The target is a rhodanese domain-containing protein from unclassified Porticoccaceae.

Target sequence: MSGLEFTLKNHMTLDKDLTPKKDIMHITSPRRGDVIIDVRHPSEIEDMPLDCYPDNKVICIPFFNLPEKARNLDRETSYLVFCGKGIMSRLHANLLRDRGFLHIGILKYTENKKAL

Starting binder sequence: QNERRLSREERRRIRREIIEENEYYLRQSPENRKQYEELIDRLERIARSRESKELVEIMREAYEEFIERERQ

Here is the predicted structure of the unmutated complex.
């Protein structure tokens, strides 16, 4: 154990880390196997469904439920978090990364806002 | 060299964005405000990284600002 186990628990250890935490990327083109988490309010989803990603699974978990529902999500699956304006998805993406999700990104919707 | 906290300007911008994104929902009912408060409480407990903690701090500040404005 010694310092290795202690060091692993102190992942907030500072400047000397040679392997920084992976940045959360903004993704416009999901890859096969990415699962999209739509955290928008159900009324927003009804108004603008995310149906332009036929090759990706989309699961709808409103932001106010996501902390609880995340317990049931697979930590190794690649997730992209989506919301309308980007701030709630950024917040929740960071929180999922904190909880040990290995592959988290933010889905950035392309500007075909009238199509869909 | 420690990770740098968000600048004052960035915090101000993020606070405004949080308010704008959520104010319609928050105005709909006291139940929505209570749900949102419970969410903030939970997020404060689970945030671990500096960035997550800062974002949740800003979320609480935004909510408190919204509530104060509604009282006036």
């Amino acid at each position: 154990m010694s310092g290795l186990e202690f060091t692993l628990k102190n992942h907030m250890t500072l400047d000397k880390d040679l392997t920084p935490k992976k940045d959360i990327m903004h993704i416009t083109s999901p890859r096969r196997g990415d699962v999209i988490i739509d955290v928008r309010h159900p009324s927003e989803i009804e108004d603008m469904p995310l149906d332009c990603y036929p090759d990706n699974k989309v699961i709808c978990i409103p932001f106010f439920n996501l902390p609880e529902k995340a317990r049931n999500l697979d930590r190794e699956t690649s997730y992209l978090v989506f919301c309308g304006k980007g701030i709630m998805s950024r917040l929740h993406a960071n929180l999922l990364r904190d909880r040990g999700f290995l592959h988290i990104g933010i889905l950035k919707y392309t500007e075909n806002k009238k199509a869909l | 060299q420690n990770e740098r906290r968000l600048s004052r300007e960035e915090r101000r911008r993020i606070r405004r964005e949080i308010i704008e994104e959520n104010e319609y929902y928050l105005r709909q009912s006291p139940e929505n405000r209570k749900q949102y408060e419970e969410l903030i409480d939970r997020l404060e407990r689970i945030a671990r990284s500096r960035e997550s903690k800062e974002l949740v701090e800003i979320m609480r500040e935004a909510y408190e600002e919204f509530i104060e404005r509604e009282r006036q």

All structures and binding changes described here are a model's predictions, not observations.

## Mutant 1: L55F

Following L55F, predicted binding is greatly reduced. In the binder's third helix, phenylalanine lies against target R90 and L91, just as leucine does. The ring may be too bulky here, though the contacts show little change. The starting design remains the template, the best design so far.

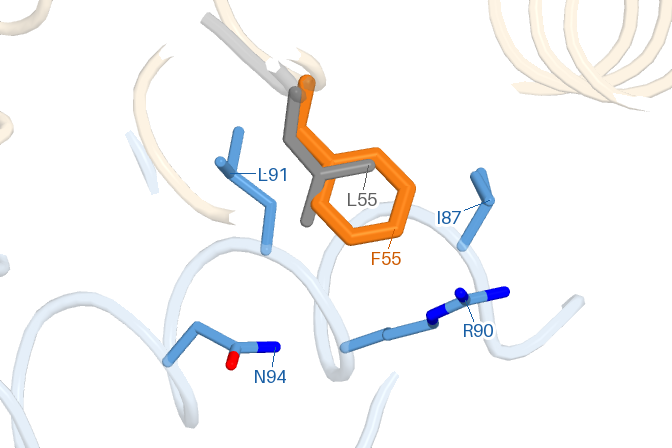
L55F beside target R90 and L91, with the old side chain gray, the new one orange and target residues blue. The close-ups each come from a single predicted structure, whose polar contacts are dashed; some don't hold up in repeat predictions, and the text doesn't count them.

## Mutant 2: L43K/E51Y

With L43K/E51Y, binding drops sharply, per the model, which cannot place the binder reliably. In the template, L43 on the second helix meets target L95, and E51 on the third forms a salt bridge with target R90. A charge at a hydrophobic contact and a lost ion pair could each contribute.

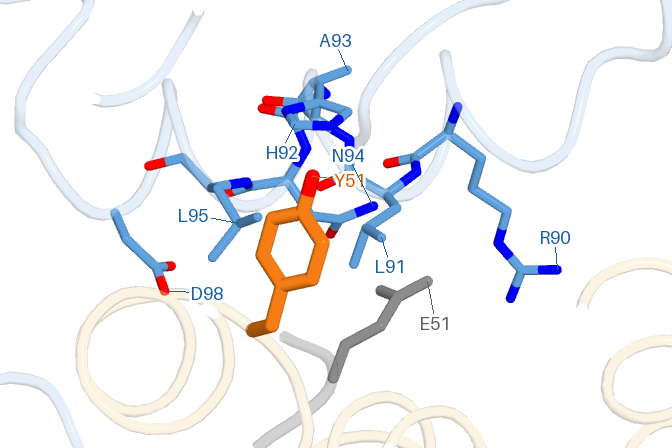
E51Y, overlaid on the earlier pose, near target R90 and N94.

## Mutant 3: Q35L/E51A

Where Q35L/E51A is made, computed affinity slips. On the second helix, leucine fails to keep Q35's contact with target F64. A51 gives up the bridge to target R90 and only grazes N94. Either loss could be responsible.

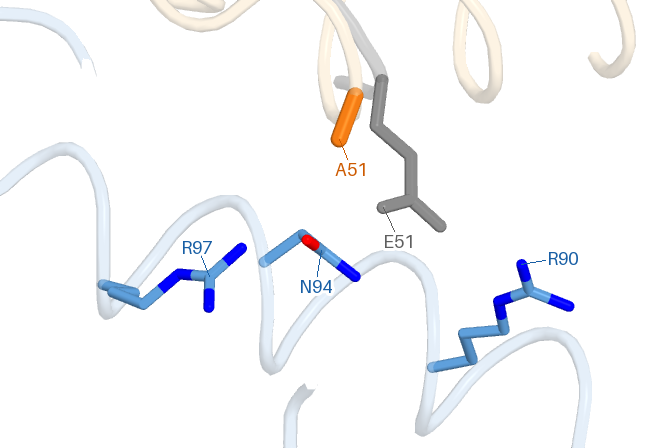
E51A near target R90, N94 and R97.

## Mutant 4: L39V/E51D

Given L39V/E51D, the binder will likely bind much worse. L39 on the second helix spans target F63, F64 and P67, whereas valine reaches only F64. D51 pairs with target R97 instead of R90. Shortening both side chains plausibly loosens the fit.

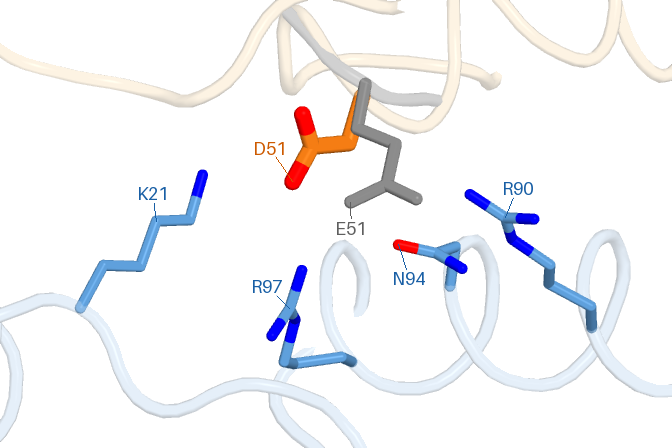
E51D near target R90, N94 and R97.

## Mutant 5: E17N/N22M

Computed for E17N/N22M: much weaker binding. Both positions lie on the first helix. N17 sits closer against target I87 than E17 does, while M22 loses N22's light touch on target F63 and M88. These small changes do not readily explain so large a drop.

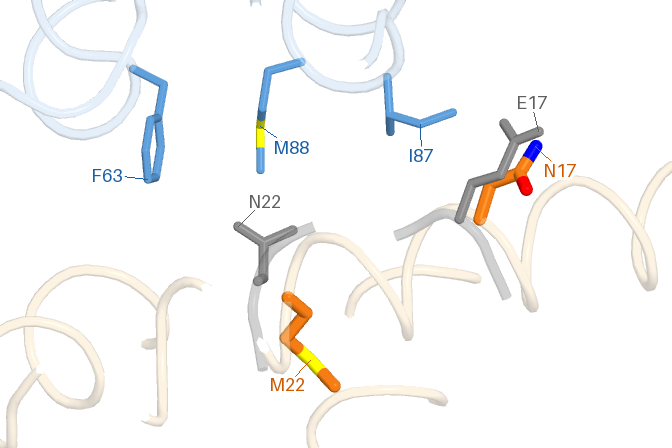
E17N/N22M with target F63, I87 and M88.

## Mutant 6: E51L/L55F

The predicted effect of E51L/L55F on affinity is detrimental. L51 cannot form the bridge to target R90 and merely brushes N94, while F55 again meets R90 and L91. The penalty is milder than for L55F alone, hinting that the E51 bridge is dispensable.

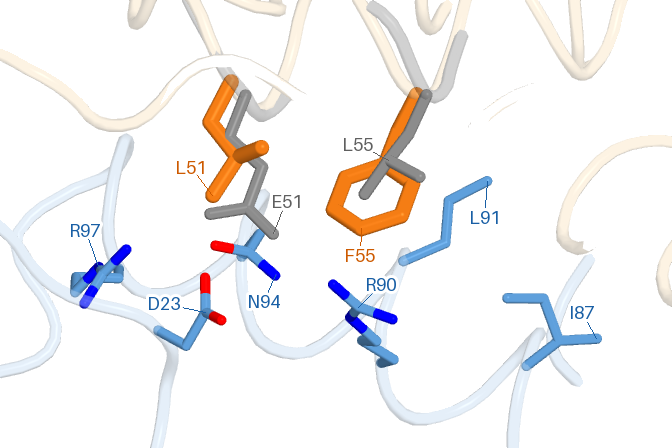
E51L/L55F with target R90, L91 and N94.

## Mutant 7: I46E/E51R

Following I46E/E51R, modelled binding is enhanced. I46, on the second helix, makes only glancing contacts, but glutamate there forms a salt bridge with target R99. R51 reaches target D23 for another, despite the like charge of R90 nearby. Binder E17 and M59 also settle against target I87 and L91, respectively. The new ion pairs probably help, though neither edit is tested alone. This mutant becomes the template.

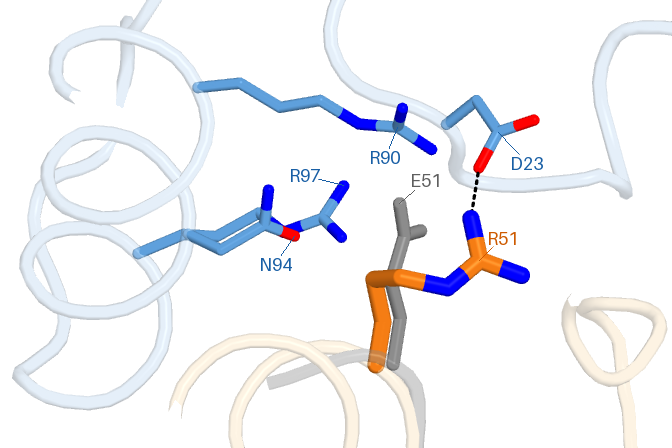
E51R with target D23 and R90.

## Mutant 8: E21L/A47K

With E21L/A47K, binding falls steeply, per the model. E21 on the first helix nestles against target C83, K85 and M88 and hydrogen-bonds to the G84 backbone. Leucine cannot make that bond and keeps only M88. K47, in a loop, loses alanine's faint contacts with target L95 and D98. The binder shifts, and its R48 lets go of target D98. Losing the E21 anchor is a plausible cause, but A47K may contribute.

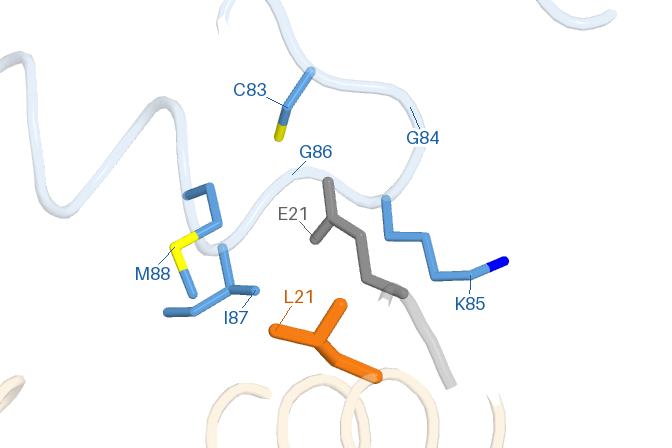
E21L beside target C83, G84, K85 and M88.

## Mutant 9: N22L

Where N22L is made, predicted affinity slips a long way. Leucine loses asparagine's slight contact with target F63 and M88 and finds no lasting replacement. N22 evidently matters more than its contacts suggest, which may also account for mutant 5.

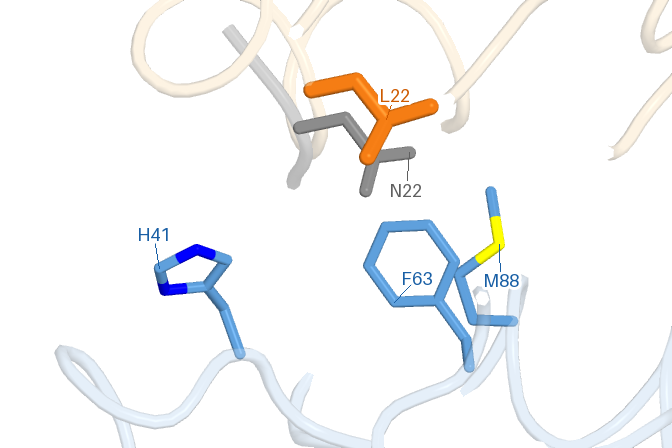
N22L near target H41, F63 and M88.

## Mutant 10: Y25F

Given Y25F, the binder will likely bind about the same. Either ring on the first helix rests against target H41 and F64, so the hydroxyl appears unnecessary. The template keeps Y25.

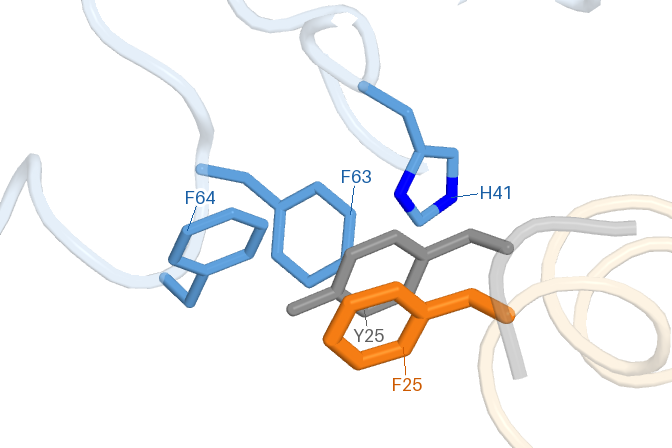
Y25F with target H41, F63 and F64.

## Mutant 11: L55I/M59F

Computed for L55I/M59F: far weaker binding, with no dependable placement of the binder. In the template, L55 fits against target R90, L91 and N94, and M59, a turn further along, also meets L91. A branch near the backbone and a rigid ring may fit this surface poorly, but their effects cannot be separated.

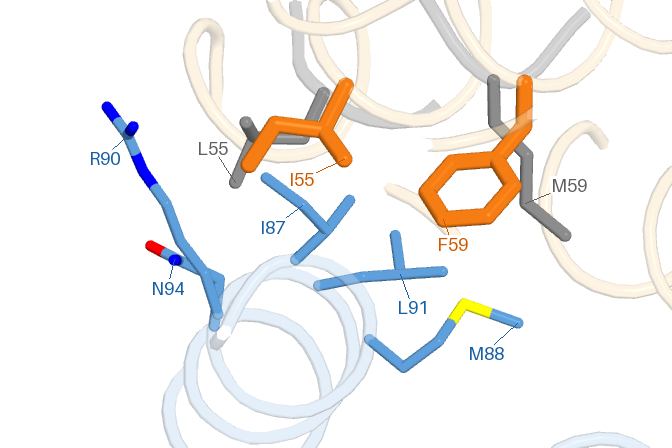
L55I/M59F near target R90, L91 and N94.

## Mutant 12: N2R/E17L

The expected effect of N2R/E17L on affinity is beneficial. Near the binder's N-terminus, R2 gives up N2's contact with target K22. L17 keeps the contact with target I87, now offering a nonpolar side chain in place of an acid. That better match is the likelier, though unproven, source of the gain. Both edits enter the template.

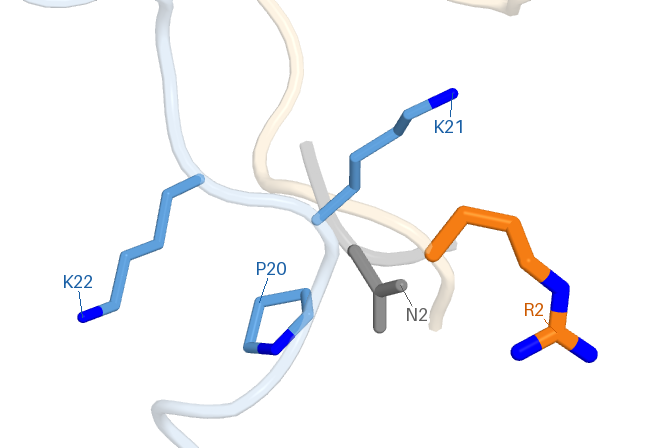
N2R near target P20, K21 and K22.

## Mutant 13: N22S/R51K

Following N22S/R51K, predicted binding is much reduced. S22 skims only target M88, losing F63. K51 misses the salt bridge to target D23 yet stays near the positive R90, apparently keeping the repulsion without the compensation. Since position 22 is also sensitive, either edit could be the cause.

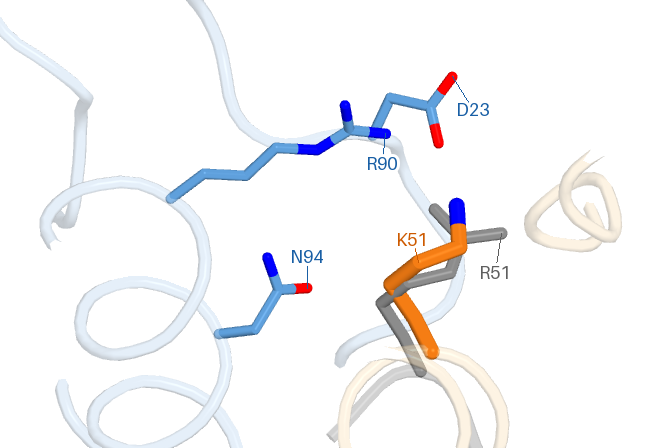
R51K with target D23, R90 and N94.

## Mutant 14: M59Q

With M59Q, binding holds roughly steady, per the model. Glutamine lies against target L91 as methionine does, and a few contacts elsewhere come and go. A flexible polar side chain of similar length seems adequate here. The template retains M59.

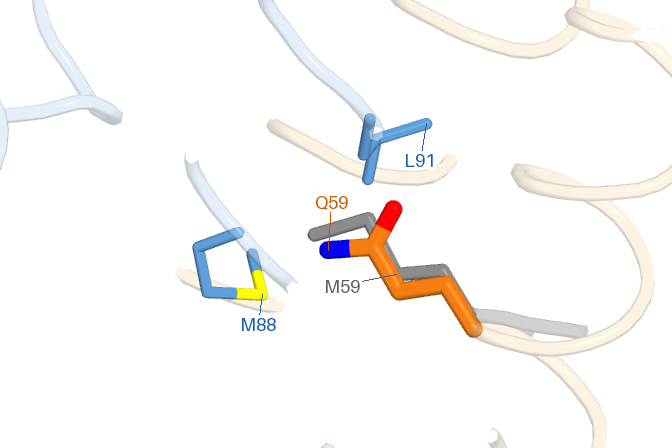
M59Q beside target M88 and L91.

## Mutant 15: L39Y

Where L39Y is made, computed affinity declines. Tyrosine keeps leucine's contacts, adds target M88 and hydrogen-bonds to target H92. However, binder E21 loses target C83 and its bond to the G84 backbone, and binder Y25 loses target F63. The larger ring may gain its contacts by nudging the first helix out of place.

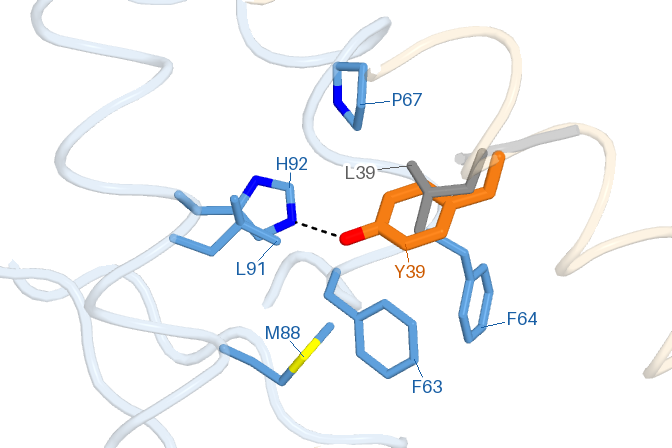
L39Y among target F63, F64, P67, M88 and H92.

## Mutant 16: E21S/R42Y

Given E21S/R42Y, the binder will likely bind far worse. Serine lacks E21's reach, losing the bond to the target's G84 backbone and leaving only faint contacts. On the second helix, Y42 stays against target P67 and hydrogen-bonds to R99, but forfeits R42's salt bridge with target E68. Binder L39 also loses target F64. Either edit could be costly, although the result echoes the loss of E21 in mutant 8.

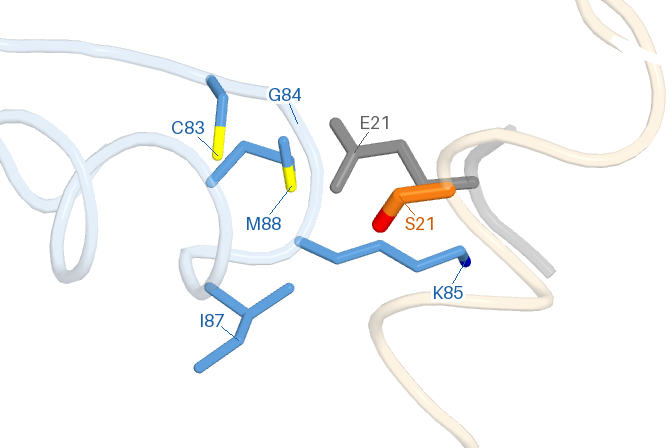
E21S near target C83, G84, K85, I87 and M88.

## Mutant 17: I18M/E20Y

Computed for I18M/E20Y: essentially unaltered binding. On the first helix, M18 takes over isoleucine's contact with target I87. Y20 lies along target K85, replacing a salt bridge with packing. Both swaps may be tolerated, or they may offset each other. Neither is kept.

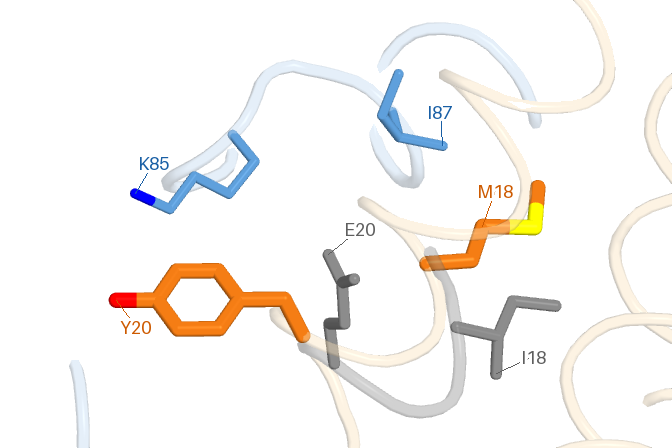
I18M/E20Y with target K85 and I87.

## Mutant 18: I14K/E20Q

The predicted effect of I14K/E20Q on affinity is strongly detrimental. On the first helix, K14 loses isoleucine's contact with target I87 and brings a positive charge near target R90. Q20 hardly reaches target K85. Because mutant 17 loses the same salt bridge without a net cost, I14K is the likelier cause.

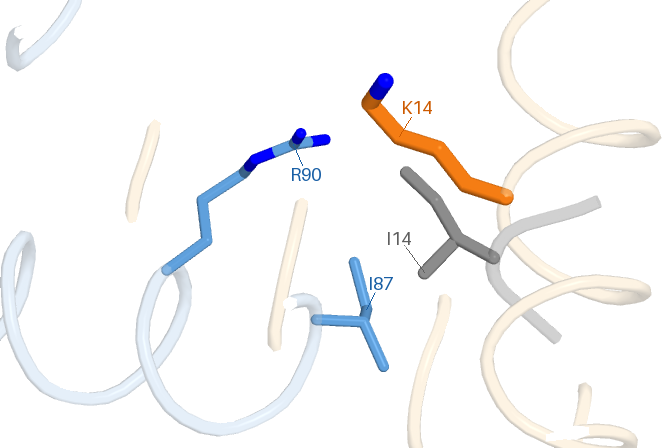
I14K near target I87 and R90.

## Mutant 19: I18F

Following I18F, modelled binding is enhanced. Isoleucine meets only target I87, whereas phenylalanine extends to M88 and L91. The ring seems to cover this hydrophobic patch more fully, outweighing a lost contact between binder S52 and target L95. The edit is kept.

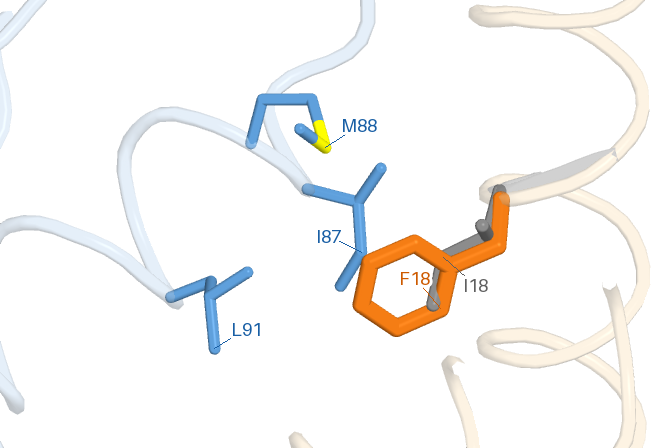
I18F against target I87, M88 and L91.

## Final design and what the target favors

The best design overall is mutant 19, which carries N2R/E17L/I18F/I46E/E51R and is predicted to bind far better than the starting design, with a confidently modelled interface.

Final binder sequence: QRERRLSREERRRIRRLFIEENEYYLRQSPENRKQYEELIDRLEREARSRRSKELVEIMREAYEEFIERERQ

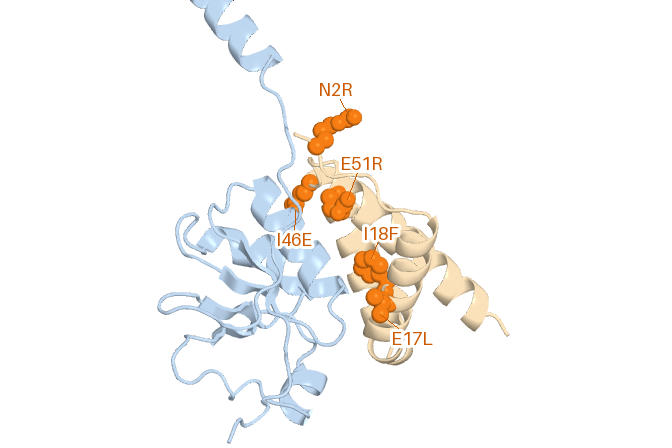
The final complex, with the target pale blue, the binder pale orange and side chains that differ from the start as orange spheres.

The predictions favor nonpolar cover for target I87, M88 and L91, supplied by binder I14, L17 and especially an aromatic ring at 18. Target H41, F63, F64 and P67 form another patch, served by tyrosine or phenylalanine at binder position 25 and leucine at 39. Leucine is also preferred at 55 and retained at 43, while 59 accepts methionine or glutamine.

Among polar binder residues, the predictions favor keeping N22, whose role is unexplained, and E21, which bonds to the target backbone around G84. R42 pairs with target E68, and R51 with target D23. E46 arrives with R51, but its bridge to target R99 is not evident in the final complex. Binder R48, S49 and S52, never edited, hydrogen-bond to target D98.

The predictions argue against rings at binder positions 39 and 55 and against replacing N22. On the evidence of paired edits, it also seems best to avoid lysine at 14, 43 or 51 and shorter side chains at 21 or 39.